Substitutions in a minibinder against a DUF3617 family protein

The target, a DUF3617 family protein from Alphaproteobacteria (possibly a single domain of it), had this sequence: MFGQLRPGTWGIRERGEDRARRVCLRSERDLVQLRHRGQSCRRIVIEDNASAATIQYSCGGSGYGRTSIRRESPDLVQLRTDGFDGGAPFSFEAEGRRVGDCR

The starting binder, a helical design of 82 residues, had this one: QRRSELAREIAERFFESQVKDVEKIAEKGGPDAESELREIMEMFDSLYRFALALGIDVDPLYEKSKEKMKSIYREYERRRKQ

Structure prediction before any mutation:
Amino acid sequence: MFGQLRPGTWGIRERGEDRARRVCLRSERDLVQLRHRGQSCRRIVIEDNASAATIQYSCGGSGYGRTSIRRESPDLVQLRTDGFDGGAPFSFEAEGRRVGDCR
Amino acid sequence: QRRSELAREIAERFFESQVKDVEKIAEKGGPDAESELREIMEMFDSLYRFALALGIDVDPLYEKSKEKMKSIYREYERRRKQ
Repeated sequence: MFGQLRPGTWGIRERGEDRARRVCLRSERDLVQLRHRGQSCRRIVIEDNASAATIQYSCGGSGYGRTSIRRESPDLVQLRTDGFDGGAPFSFEAEGRRVGDCR
Repeated sequence: QRRSELAREIAERFFESQVKDVEKIAEKGGPDAESELREIMEMFDSLYRFALALGIDVDPLYEKSKEKMKSIYREYERRRKQ
């Protein structure tokens, strides 16, 4: 799935919000670890096919996450992620759309 | 507080998802399946300890999910041997 996404800057908009956060997509972790950005975490690929992926990850004492991503096009994904950022729970859906090149 | 209720819901969702994830890996099979099954079951135990450290009572769900995952793993091993 991830090899079929265009590299670049992606806007990630959480459901119910107007503003998107920008992420430079260099590797799968940039979409998988939205609440644990920049951390090197253990990951297990639960499912990975042409249109969908499900990945669980562990950052030890910094928390855990499980992210499901469905590819609608090389420039558009729908994702859901749940987990803990430290002791702070998170659970949200988001849309990711490629908006340009990374700097 | 209300954050504690969300934390419990997420922990419960993780435990339920682990059983389904173990099923998916076991059904898919392949050369990496055994190591993937061991790793996901190891992460499950780590998640349990993490939940306990947060003060979340997940013991009944943990025990039920762990027994189901062990059953799936034993069946996977039986089929792999013939």

The site lay mostly on the target's β-strands. Along it ran Arg42, Ile44, Ile46 and Glu47, then Gln56, Ser58 and Tyr64, then the charged Arg66, Arg80 and Asp82, and finally the nonpolar Phe84 and Pro89. The binder laid its first and second helices across this surface. Every structure and every effect on binding described here was computed, and none was measured.

Each round altered the incumbent, meaning the best design up to that point. Substituted residues always belong to the binder, and the target's residues are identified as such.

Round 1. Given Phe14 to Lys and Glu36 to Tyr, the model expected essentially unaltered binding. Phe14, on helix 1, had rested against the target's Gly65, Arg66, Asp82 and Gly83, whereas lysine only grazed Gly65 and Arg66. On helix 2, Glu36 had brushed the target's Val45, and tyrosine settled against its Ile44. The binder's Asp21 also gained a hydrogen bond to target Gln56. A loss in one place may have offset a gain in another, or neither may have mattered much. The starting design remained the incumbent.

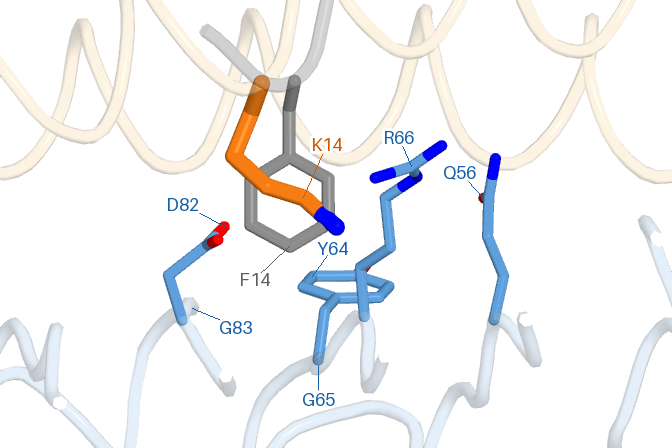
Phe14 to Lys near target Gly65, Arg66, Asp82 and Gly83, with the old side chain gray, the new one orange and the target's residues blue. Throughout, dashed lines are the polar contacts of just the one model drawn; a bond that most other predictions lack is treated as absent in the text.

Round 2. Following Glu36 to Asp and Leu47 to Trp, the binder was predicted to bind more strongly. Leu47, on helix 2, had touched only the target's Tyr64, while tryptophan also reached its Gly83 and Phe84. Asp36 met target Ile44. Elsewhere, the binder's Asp21 hydrogen-bonded to target Gln56 and its Ile25 reached target Ile46, although its Phe14 lost all its partners except Arg66. A broad ring plausibly suited the space by two target aromatics, but the credit belonged to the pair of substitutions. Both were carried forward.

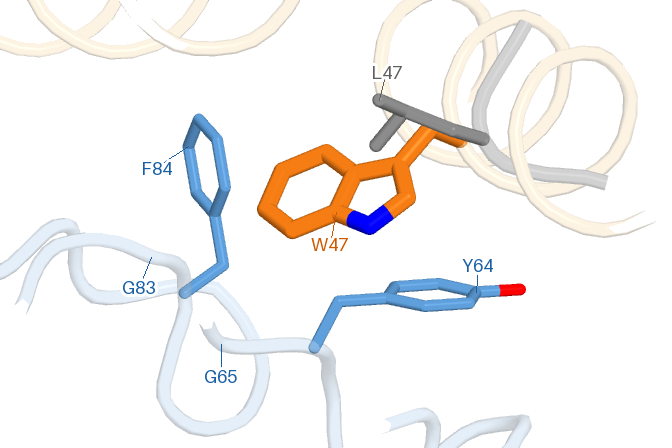
Leu47 to Trp beside target Tyr64, Gly83 and Phe84.

Round 3. Predicted binding by the variant with Ser17 to Ala and Phe50 to Tyr resembled that of the incumbent. Alanine lay against the target's Arg66 just as serine had. Tyrosine kept the phenylalanine's contacts with target Tyr64 and Phe84, and hydrogen-bonded to the backbone of target Gly86, where there had been simple packing. An exposed hydrogen bond often gains little because it replaces one to water, which may have been the case here. Neither substitution was kept.

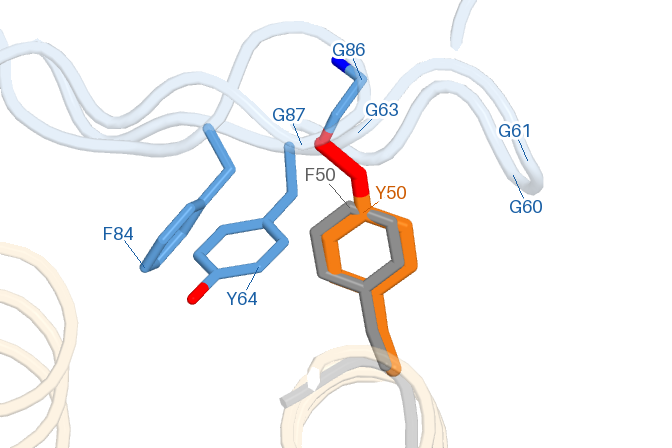
Phe50 to Tyr among target Tyr64, Phe84, Gly86 and Gly87.

Round 4. With Phe14 to Trp, Ser17 to Leu and Met43 to Trp, the model expected improved binding. Met43, on helix 2, had covered the target's Ile44, Gln56, Tyr57 and Ser58. Tryptophan kept these and extended to target Arg42 and Arg43, its flat ring probably suiting the open face of the sheet. Trp14 added target Tyr64 and Asp82 to the phenylalanine's contact with Arg66, and Leu17 stayed on that same arginine. The binder's Glu42 lost its salt bridge to target Arg42. Wider coverage was a likely explanation, though the individual shares were unknown. All three entered the incumbent.

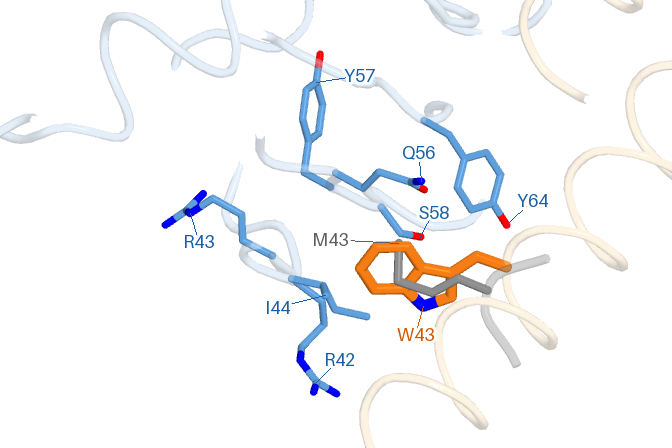
Met43 to Trp over target Arg42, Arg43, Ile44, Gln56, Tyr57 and Ser58.

Round 5. After Leu17 to Ser, Lys24 to Trp and Ile40 to Phe, the binder was predicted to bind far more weakly. Ser17 still touched the target's Arg66. Trp24 stayed on target Ile46 and hydrogen-bonded to its backbone, but gave up the lysine's salt bridge to target Glu47. Phe40 added target Ile44 and Ile46 to the isoleucine's contact with Gln56. Around them, the binder's Asp21, Ile25 and Lys28 lost their respective contacts with target Gln56, Ile46 and the backbone of Val45. Two bulky rings may have crowded this end of the interface, so that their own new contacts came at their neighbours' expense. The variant was dropped.

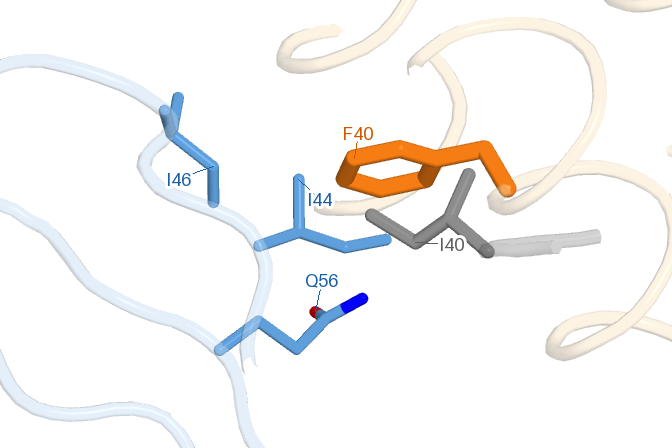
Ile40 to Phe next to target Ile44, Ile46 and Gln56.

Round 6. Binding by the variant with Arg13 to Met and Asp21 to Asn trailed that of the incumbent in the prediction. Both substitutions removed a charge from helix 1. Arg13 had formed a salt bridge with the target's Asp82, while sitting near its like-charged Arg80, and methionine made only glancing contacts. Asn21 preserved the contacts with target Ile46 and Gln56 but could not form the aspartate's salt bridge with Arg66. The binder's Lys24 and Ile25 also came away from target Ile46. Lost charge pairing was a reasonable explanation, although this round could not say which pair mattered. The incumbent stood.

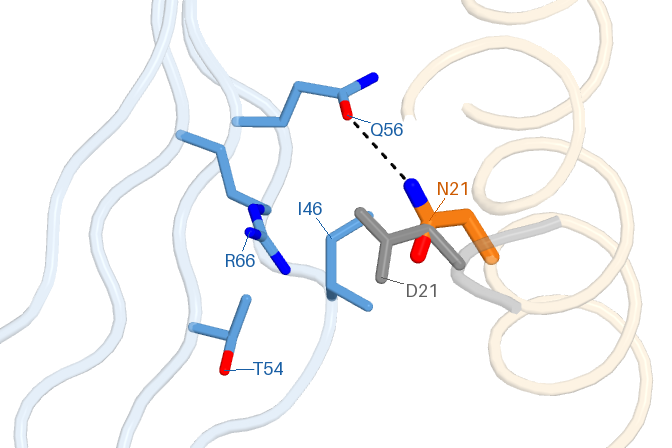
Asp21 to Asn with target Ile46, Gln56 and Arg66.

Round 7. Given Arg13 to Gln and Leu17 to Val, the model expected binding to stay about the same. Valine still lay against the target's Arg66, while glutamine made no lasting contact with the target. The salt bridge to target Asp82 thus seemed dispensable, perhaps because its loss also relieved repulsion from target Arg80. By inference, Asp21 became the likelier source of the decline in round 6. Neither substitution was adopted.

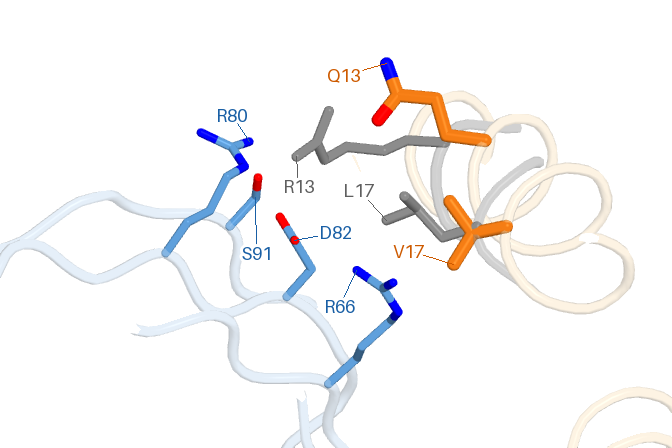
Arg13 to Gln and Leu17 to Val near target Arg66, Arg80 and Asp82.

Round 8. Following Ala11 to Leu and Trp47 to Tyr, the binder bound the target more strongly in the model. Ala11, on helix 1, had made no regular contact, but leucine reached the target's Phe84. Tyr47 gave up the tryptophan's contact with that ring, stayed on target Tyr64 and hydrogen-bonded to target Gln56. The binder's Ile10 moved onto target Phe84 as its Leu54 moved off. The substitutions may have complemented each other, with leucine covering the nonpolar ring and tyrosine serving a polar neighbour. Both were retained.

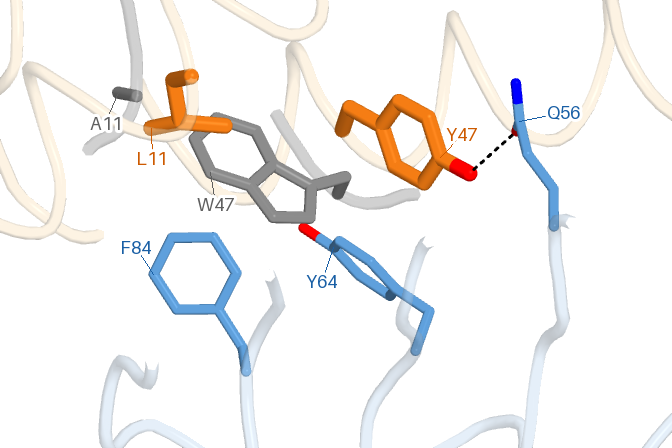
Trp47 to Tyr and Ala11 to Leu with target Gln56, Tyr64 and Phe84.

Round 9. Computed binding by the variant with Leu6 to Ala and Phe50 to Pro was close to that of the incumbent. Alanine lost the leucine's contact with the target's Pro89. Proline lost the phenylalanine's contacts with target Phe84 and Gly87, and only skimmed Tyr64. Smaller gains and losses occurred along helix 1. Since proline also tends to disturb helices, the contacts did not readily explain this tolerance, which suggested that both positions were peripheral. The incumbent was unchanged.

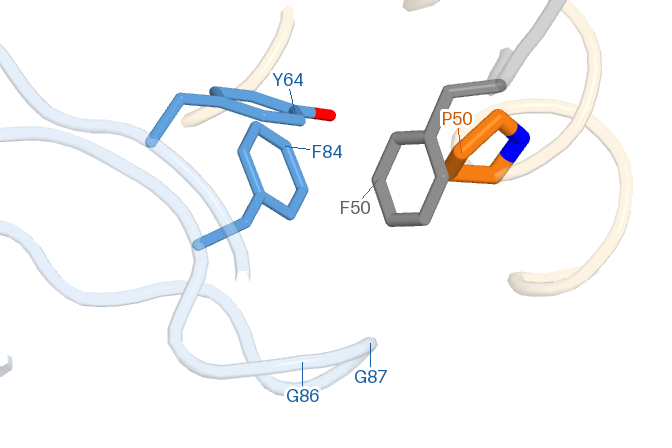
Phe50 to Pro near target Tyr64, Phe84, Gly86 and Gly87.

Round 10. With Leu54 to Ile alone, the model expected much the same binding. This helix 2 leucine had by then only a faint contact with the target's Phe84, and isoleucine had no consistent contact. Exchanging similar side chains at the rim evidently changed little, and Leu54 stayed.

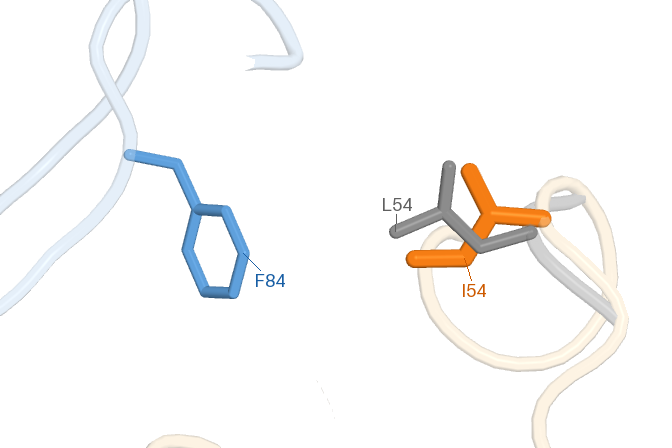
Leu54 to Ile near target Phe84.

Round 11. After Ile40 to Pro, the binder was predicted to bind more weakly. Isoleucine had touched the target's Ile44 and Gln56, but proline reached only Ile44. The binder's Gln18 and Asp21 both lost hydrogen bonds to target Gln56, despite some gains near target Asp82. Proline is short and lacks the backbone NH that a helix uses, so it may have both reduced packing and shifted helix 2. Ile40 was kept.

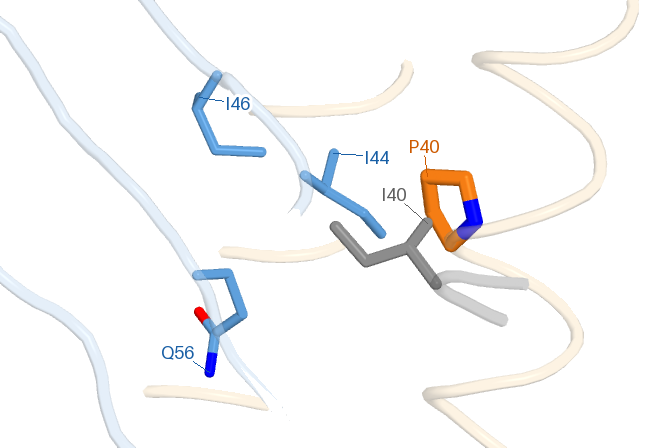
Ile40 to Pro beside target Ile44, Ile46 and Gln56.

Round 12. Predicted binding by the variant with Trp14 to Phe and Tyr47 to Leu roughly matched that of the incumbent. Both substitutions restored starting residues. Phe14 covered the target's Tyr64, Arg66, Asp82 and Gly83, missing only Gly65 from the tryptophan's footprint. Leu47 kept target Tyr64 but lost the hydrogen bond to Gln56, and the binder's Trp43 now touched Tyr64 too. Neither larger ring appeared essential in this setting, which indirectly pointed to Trp43 and Leu11 as contributors to the earlier gains. The incumbent kept Trp14 and Tyr47.

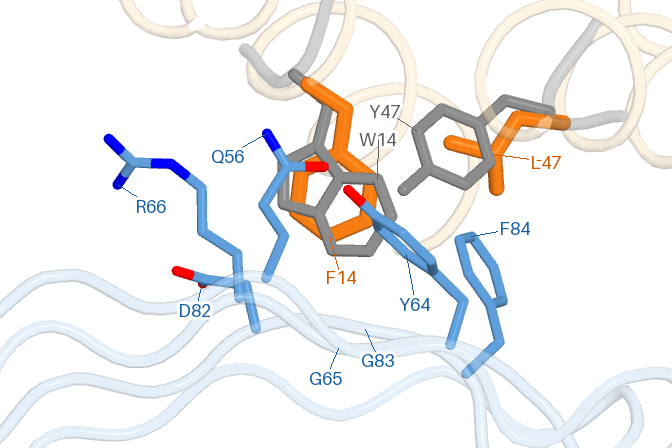
Trp14 to Phe and Tyr47 to Leu with target Gln56, Tyr64, Arg66, Asp82 and Gly83.

Round 13. Given Trp43 to Val, the model expected diminished binding. Tryptophan had spanned the target's Arg42 to Ile44 and Gln56 to Ser58, whereas valine scarcely reached Gln56. The binder's Trp14 also lost contact with target Asp82. This substitution came alone, so it was direct evidence for the importance of position 43, most likely through the breadth of sheet that a large side chain could cover. Trp43 remained.

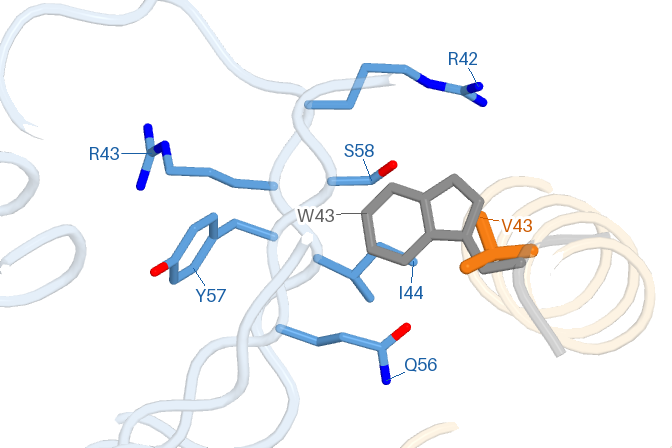
Trp43 to Val over target Arg42, Arg43, Ile44, Gln56, Tyr57 and Ser58.

Round 14. Following Glu77 to Leu, the binder was predicted to bind more strongly. The position lay on helix 3, and neither side chain made a persistent contact with the target. At a distance, the binder's Ile10 gained packing against target Asp82, and its Trp14 gained a hydrogen bond to the same residue. An indirect effect on the helices was possible, but the contacts did not show how it would arise. Leu77 joined the incumbent.

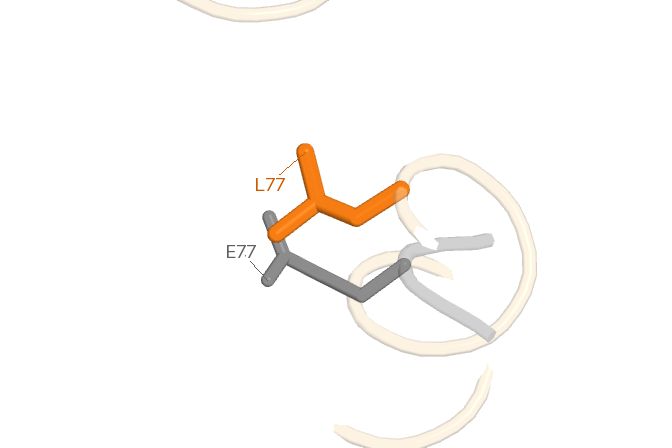
Glu77 to Leu, with no target residue near enough to be drawn.

Round 15. Binding by the variant with Arg13 to Asn and Trp14 to Asn fell below that of the incumbent in the model. Asn13 lost the salt bridge to the target's Asp82 and found no stable partner. Trp14 had covered target Tyr64 to Arg66 and Asp82 to Phe84, with a hydrogen bond to Asp82, while asparagine touched that patch only lightly. Because Gln13 had been tolerated, position 14 was the likelier cause. Yet Lys14 had also been tolerated in round 1, with a different background and partner, so a strict need for a ring was not established. The variant was discarded.

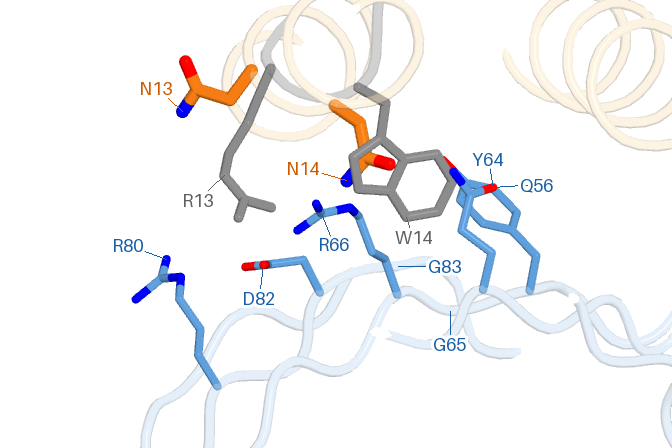
Trp14 to Asn and Arg13 to Asn near target Tyr64, Arg66, Arg80 and Asp82.

Round 16. With Ile10 to Tyr and Ile40 to Val, the model expected poorer binding. Tyr10 kept the target's Phe84, Pro89 and Ser91, left Asp82, and hydrogen-bonded to the backbone of Gly83 and Phe90. However, the binder's Leu6 and Ala7 lost target Pro89, and Ala7 lost Phe84 as well. Val40 touched target Ile44 as isoleucine had. The larger tyrosine may have propped the start of helix 1 away from the target, although a cost from the valine could not be excluded. Neither was kept.

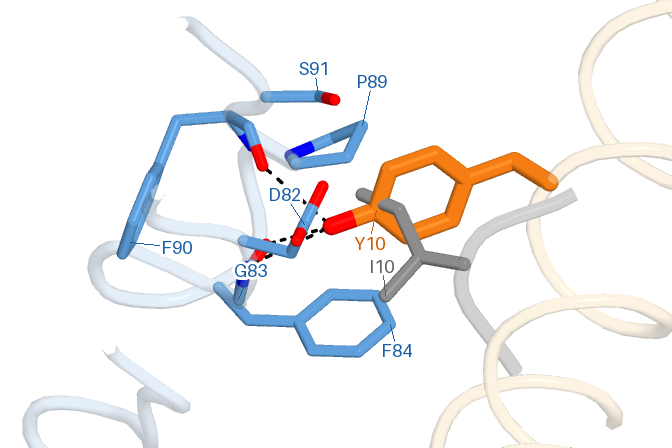
Ile10 to Tyr among target Gly83, Phe84, Pro89, Phe90 and Ser91.

The best design overall was the incumbent from round 14, which differed from the start by Leu11, Trp14, Leu17, Asp36, Trp43, Tyr47 and Leu77. Its predicted binding was far better than that of the starting design, and its interface was modelled with confidence.

Its sequence was: QRRSELAREILERWFELQVKDVEKIAEKGGPDAESDLREIMEWFDSYYRFALALGIDVDPLYEKSKEKMKSIYREYLRRRKQ

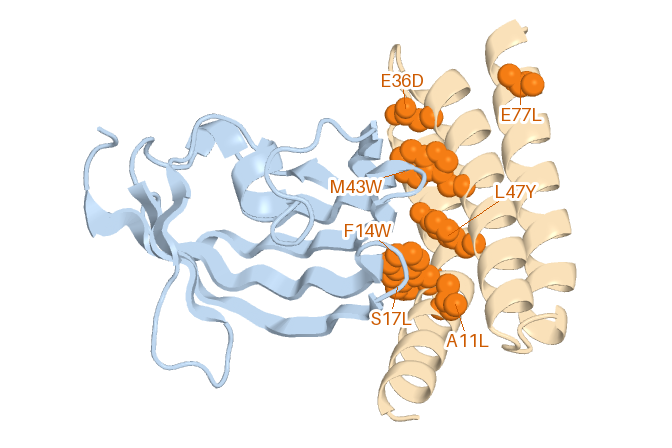
The whole final complex, with the target pale blue, the binder pale orange and the side chains that differ from the start as orange spheres.

The predictions favored a binder that covered the target's sheet broadly while preserving neighbouring contacts. The clearest preference was for a large side chain, tryptophan, at binder position 43, across target Arg42 to Ile44 and Gln56 to Ser58. Isoleucine at 40, beside target Ile44, was also preferred to proline. Evidence from combined substitutions favored aliphatic residues at 10 and 11 against target Phe84, and tryptophan or phenylalanine at 14 near target Arg66 and Asp82. It also favored Asp21 and Lys24 opposite target Arg66 and Glu47. Position 47 accepted leucine or an aromatic on target Tyr64, positions 6, 13, 17, 50 and 54 tolerated some variation, and Leu77 helped for reasons that remained unclear.

The predictions argued against a small residue at 43 and proline at 40. Less directly, they argued against asparagine at 14, removal of the charge at 21, and bulky rings at 10, 24 or 40, where new contacts came with the loss of those around them.